# Nanobody substitutions against peptidyl-prolyl cis-trans isomerase A-like 4H

The target is human peptidyl-prolyl cis-trans isomerase A-like 4H: MVNSVVFFDITVDGKPLGRISIKLFADKIPKTAENFRALSTGEKGFRYKGSCFHRIIPGFMCQGGDFTRPNGTDDKSIYGEKFDDENLIRKHTGSGILSMVNAGPNTNGSQLFICTAKTEWLDGKHVAFGKVKERVNIVEAMEHFGYRNSKTSKKITIADCGQF

The starting nanobody, numbered sequentially along its chain, is: ELQLVESGGGLVQAGGSLTVSCAASGFTFGLSYMGWSRQAPGKERELVAMIIANGATFYADTVEGRFTISRDNAKNTLYLQMNSLKPEDTAMYYCVANQRDRYSSTGRTRTYWGQGTQVTVSG

The predicted pose of the binder on its target:
Amino acid sequence: MVNSVVFFDITVDGKPLGRISIKLFADKIPKTAENFRALSTGEKGFRYKGSCFHRIIPGFMCQGGDFTRPNGTDDKSIYGEKFDDENLIRKHTGSGILSMVNAGPNTNGSQLFICTAKTEWLDGKHVAFGKVKERVNIVEAMEHFGYRNSKTSKKITIADCGQF
Amino acid sequence: ELQLVESGGGLVQAGGSLTVSCAASGFTFGLSYMGWSRQAPGKERELVAMIIANGATFYADTVEGRFTISRDNAKNTLYLQMNSLKPEDTAMYYCVANQRDRYSSTGRTRTYWGQGTQVTVSG
């Protein structure tokens, strides 16, 4: 399977911050990578476009990918509500690593985080499935809009996203 | 290595104005963004203003309309013009910069902080 590249166009209260490109490790983690790719293109009828990075903790990570529906559904995968941890081989080695948010083993949905530091305590607990290929500095800029209590000072939005 | 040195802090009356500066020295190429953060006693550091490489600027809600960030590339100096100062603006003001490592095959970046300059607003 060829490794896909996804883009996110990031805005801060509607003002463009920049585009990041994300390489997905589809050759080793194909099911998880395909979930993220399809949610980025919107081809399944629901998508990351318009969602926010709602939880940003400086020195740690930026969390997003929750697209809320009017009926109160928090997130879901292209495979249903949740799916299993595909494998936990890849480590959280530093800034730019993409990984799945979960609520314990085998609870992956749509939520993701992008590391802004090495987060080795998450190794073996979260499926790391991609890495920012270009412009990790945009993610590091996003970090400055977060607080230790995880609230954000501005609305950080994925204004557009897709596959190259 | 990139070094950041802030200056221009001091005591100023409420309603007054002050400009703080951040001189960047050493290896100054590859800067992706620069900014100002501040820390008041007992509070966590907060972003005040940021300017990215293309000139776009971002401000904390608490300072928007009163503060202006600008950068003089010829002097490698970042400025923060602070108008209509309030006692709540009292803080240590830190310069921050992010720089691409020109020797990194992976495109690594580093974040640098200055030592800070104190701004005290009386009244």

All structures and outcomes described here are a model's predictions, plausible but untested by experiment.

## S32N

Problem: What happens when the nanobody's Ser32, in CDR1, becomes asparagine?

Solution: S32N is predicted to be highly beneficial. Both residues rest against target Asn137, so the contacts alone do not explain the gain, though the longer amide may fit this polar neighbour better. This design becomes the parent sequence, the baseline for further substitutions.

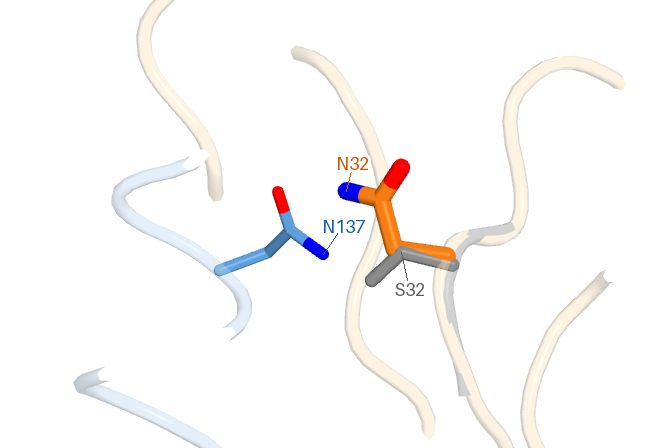
S32N beside target Asn137, with the old side chain in gray, the new one in orange and the target in blue. In every panel, a dashed line is a polar contact in that particular model; the text follows the consensus of the predictions, so the two can differ.

## N98D

Problem: How does the nanobody fare with aspartate replacing Asn98 in CDR3?

Solution: The substitution is predicted to be severely damaging and is dropped. Asn98 hydrogen bonds to target Glu140, whereas the aspartate design cannot be placed reliably. Aspartate lacks the amide's hydrogen bond donor, and its negative charge probably repels the glutamate.

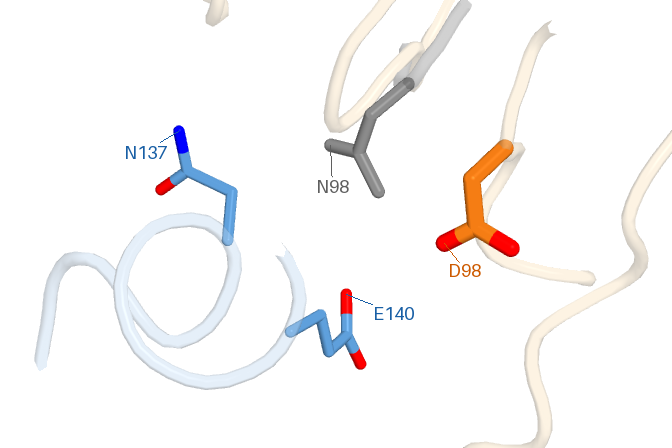
N98D with target Asn137 and Glu140.

## Y33S

Problem: What does serine do in place of the nanobody's CDR1 residue Tyr33?

Solution: Y33S is predicted to be strongly deleterious, so tyrosine stays. Tyr33 lies against target Glu140, Ala141 and His144 and hydrogen bonds to that histidine. With serine, no dependable binding arrangement emerges, probably because its short side chain cannot cover this stretch of helix.

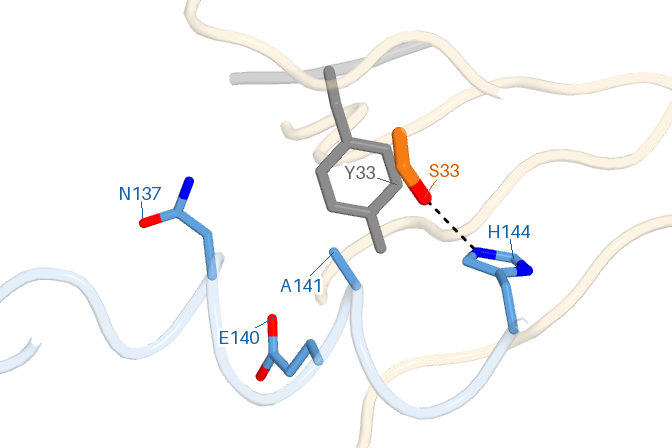
Y33S with target Asn137, Glu140, Ala141 and His144.

## F58Y

Problem: What is the effect of turning Phe58, in the nanobody's CDR2, into tyrosine?

Solution: This design is predicted to be very damaging, and the parent sequence stands. Phe58 nestles among target Val12, Lys15, Leu17 and Phe145, while the variant's placement is uncertain. Such a largely hydrophobic site may offer the added hydroxyl neither room nor a partner.

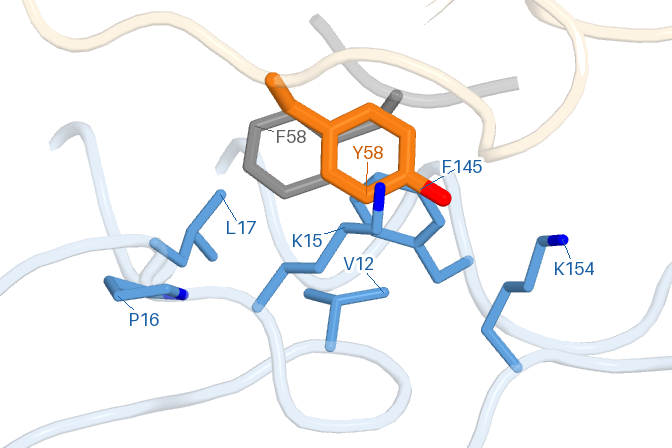
F58Y among target residues including Val12, Lys15, Leu17 and Phe145.

## Y33G

Problem: How does glycine compare with tyrosine at nanobody position 33?

Solution: Glycine is predicted to be highly deleterious and is not kept. It removes the side chain that meets target Glu140, Ala141 and His144, and the model finds no convincing complex. The missing ring is the likely cause, perhaps compounded by a more flexible CDR1.

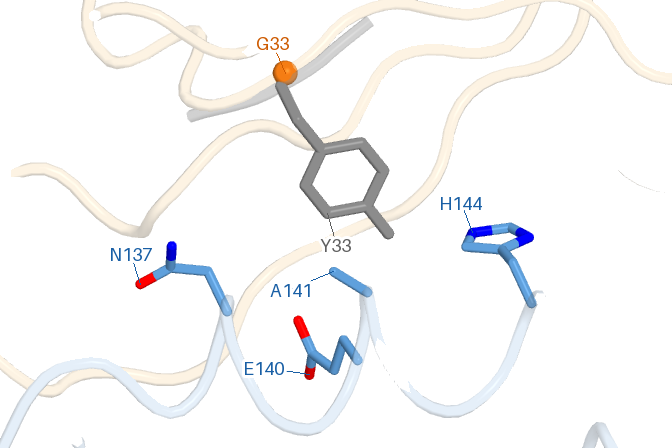
Y33G laid onto the parent sequence's pose, near target Glu140, Ala141 and His144.

## N98K

Problem: What if the nanobody's Asn98 becomes lysine?

Solution: N98K is predicted to be severely damaging, so asparagine remains. The hydrogen bond to target Glu140 gives way to an unresolved interface. Lysine could in principle pair with glutamate, but it may be too long for a spot that a short amide already bridges.

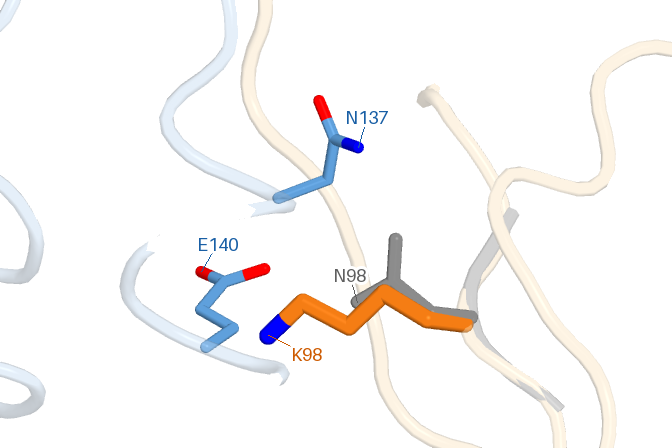
N98K overlaid on the parent sequence's pose, with target Asn137 and Glu140.

## I52R

Problem: What follows from exchanging the nanobody's CDR2 residue Ile52 for arginine?

Solution: The exchange is predicted to be strongly deleterious and is set aside. Ile52 makes a hydrophobic contact with Leu17 on a target strand, but the arginine design has no trustworthy placement. A long, charged side chain probably suits that nonpolar partner poorly.

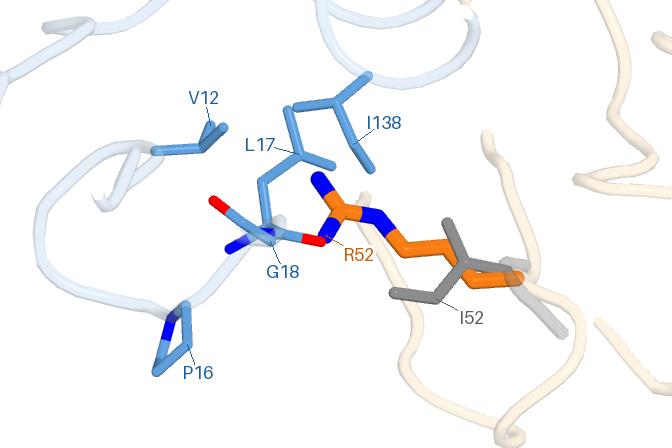
I52R laid onto the parent sequence's pose, near target Val12, Leu17 and Ile138.

## V96T

Problem: How does threonine perform in place of Val96, at the base of the nanobody's CDR3?

Solution: V96T is predicted to be deleterious, and valine is retained. Either residue only grazes target His144, so the contacts offer no explanation. Since their shapes are similar, the cost may come from putting a hydroxyl where a methyl group was.

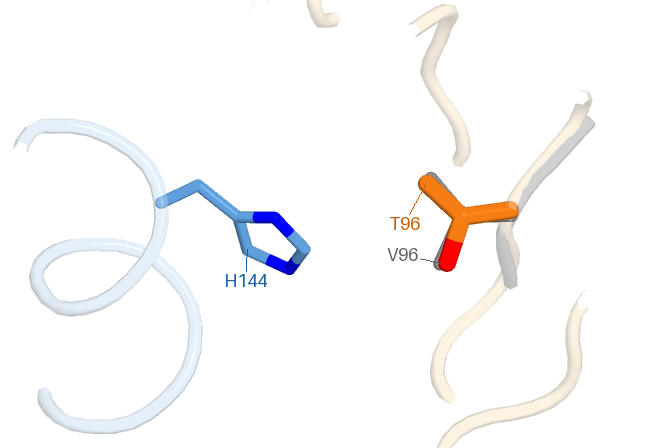
V96T beside target His144.

## I52L

Problem: What happens when the nanobody's Ile52 becomes its isomer, leucine?

Solution: Leucine is predicted to be advantageous. It touches target Leu17 just as isoleucine does, so no new partner accounts for the gain. Moving the branch one carbon outward may improve the fit while preserving size and hydrophobicity. The parent sequence now carries both S32N and I52L.

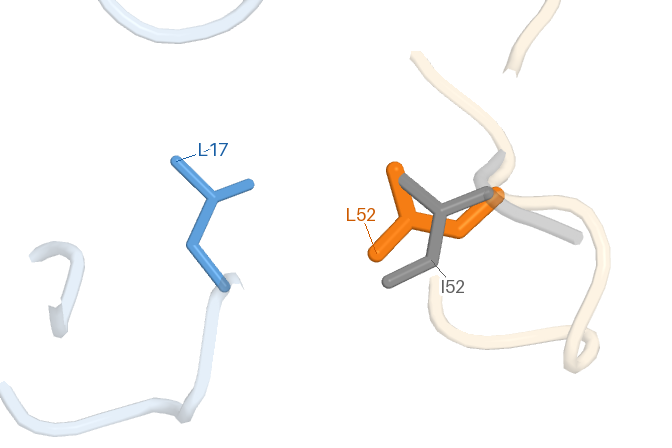
I52L beside target Leu17.

## Y59L

Problem: What does leucine do in place of Tyr59 in the nanobody's CDR2?

Solution: This substitution is predicted to be damaging and is not carried forward. Both versions make a backbone hydrogen bond to target Lys154, leaving the loss unexplained by contacts. The ring may instead support the nanobody's own structure.

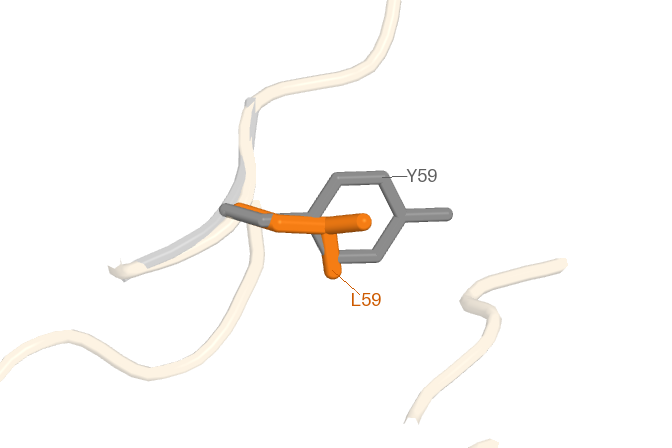
Y59L, with no target residue close enough to be drawn.

## A53G

Problem: How does the design respond when the nanobody's Ala53, in CDR2, becomes glycine?

Solution: A53G is predicted to be deleterious, so alanine stays. Neither residue is in consistent contact with the target. The effect is presumably indirect, with glycine perhaps loosening the loop beside the nanobody's Leu52.

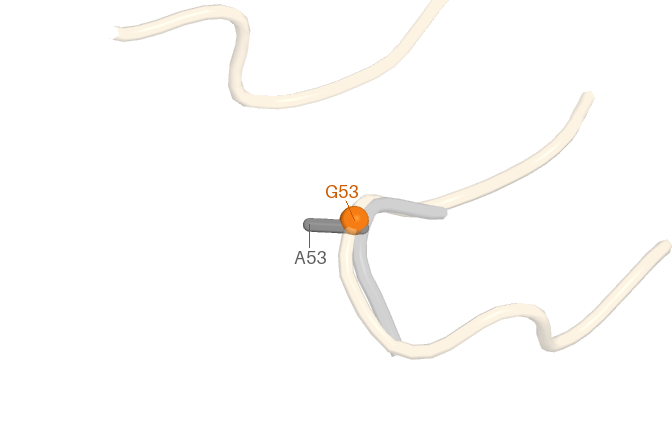
A53G, with no target residue within drawing range.

## L52Y

Problem: What if tyrosine replaces the nanobody's Leu52?

Solution: Tyrosine is predicted to be highly damaging, and the parent sequence keeps leucine. Leu52 sits against target Leu17, whereas the variant settles into no clear binding mode. Together with the arginine result, this suggests a space suited to a medium-sized aliphatic side chain.

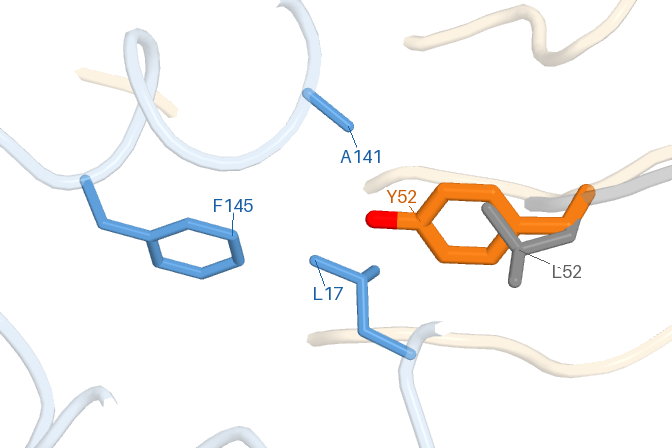
L52Y overlaid on the parent sequence's pose, with target Leu17, Ala141 and Phe145.

## Y59T

Problem: How does threonine compare with tyrosine at nanobody position 59?

Solution: Y59T is predicted to be strongly deleterious and is discarded. The backbone hydrogen bond to target Lys154 persists, so again the contacts do not explain the outcome. If the ring supports the local fold, small, polar threonine may replace it even less well than leucine.

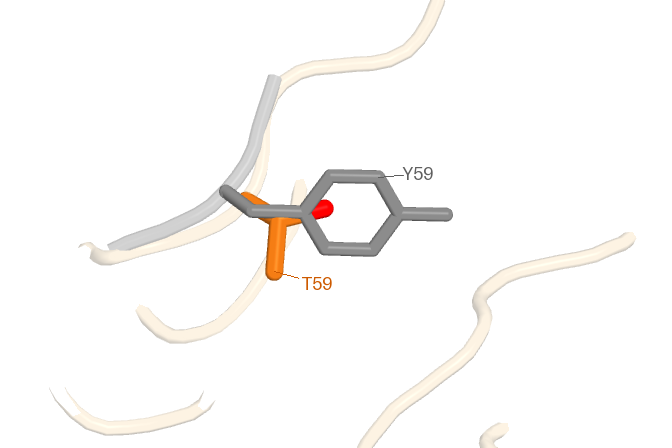
Y59T, with no target residue near enough to appear.

## N98T

Problem: What is the effect of threonine in place of the nanobody's Asn98?

Solution: The change is predicted to be severely damaging, leaving the parent sequence as it is. Asparagine hydrogen bonds to target Glu140, but the threonine design yields no reliable interface. With aspartate and lysine also faring badly, this position seems to need the amide's particular reach and geometry.

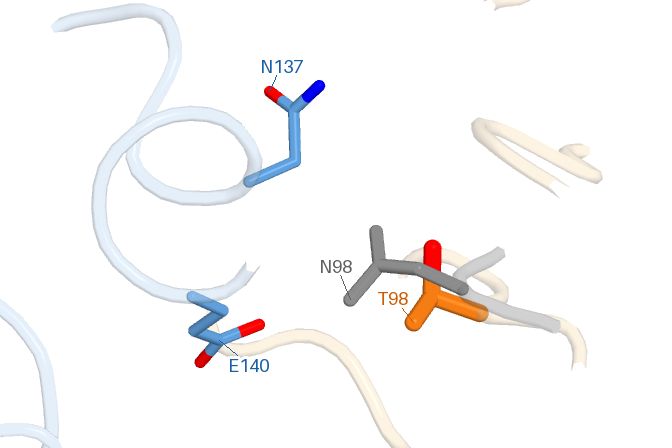
N98T with target Asn137 and Glu140.

## Y33R

Problem: What happens when the nanobody's Tyr33 becomes arginine?

Solution: Y33R is predicted to be highly deleterious and is not adopted. In the parent sequence, Tyr33 covers target Glu140, Ala141 and His144, hydrogen bonding to His144 and the backbone of Glu140. The arginine design cannot be positioned with confidence. Small and large replacements both fare poorly, which suggests that the flat ring and its hydroxyl matter more than bulk alone.

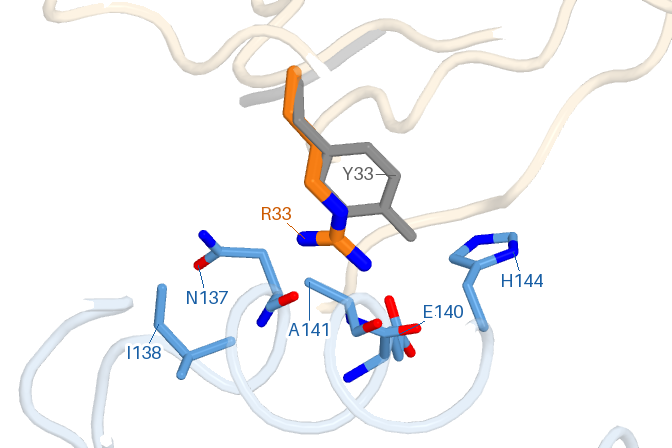
Y33R laid onto the parent sequence's pose, near target Glu140, Ala141 and His144.

## S32N with I52L

The best design of the series combines S32N and I52L, a pair predicted to be highly advantageous over the starting nanobody. Its interface is modelled with moderate confidence.

Its sequence is: ELQLVESGGGLVQAGGSLTVSCAASGFTFGLNYMGWSRQAPGKERELVAMILANGATFYADTVEGRFTISRDNAKNTLYLQMNSLKPEDTAMYYCVANQRDRYSSTGRTRTYWGQGTQVTVSG

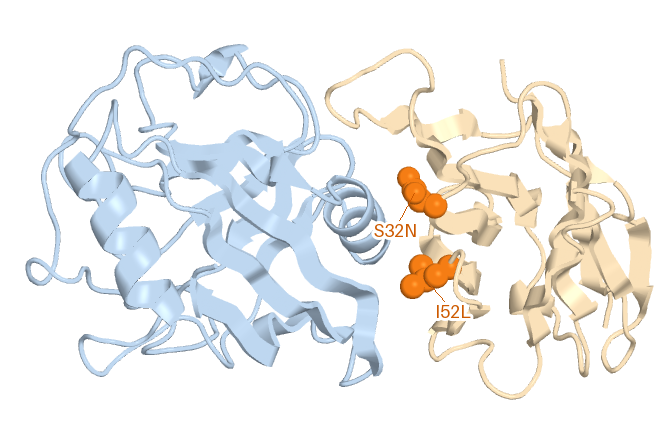
The whole final complex, with the target in pale blue, the nanobody in pale orange and the S32N and I52L side chains as orange spheres.

## What this target wants from a binder

Along the target's helix, the predictions favor precisely shaped partners. The nanobody's Asn32 meets target Asn137, its Tyr33 spans target Glu140, Ala141 and His144, and its Asn98 hydrogen bonds to target Glu140. On the neighbouring strands they favor nonpolar side chains, with nanobody Leu52 against target Leu17 and nanobody Phe58 in the patch around target Val12 and Leu17.

Other modelled contacts are untested by substitution. Nanobody Leu47, Met50 and Trp113 gather around target His144, and nanobody Thr109 hydrogen bonds to target Glu140. In the framework, Glu44 meets target Tyr147 and Arg148, while Asp61 and Glu64 form salt bridges with target Lys154.

The predictions argue against replacing the nanobody's Tyr33 or Asn98, adding a hydroxyl to Phe58, or putting a bulky or charged residue at position 52. They also favor keeping its Ala53, Tyr59 and Val96, whose side chains appear to matter despite having little or no contact with the target.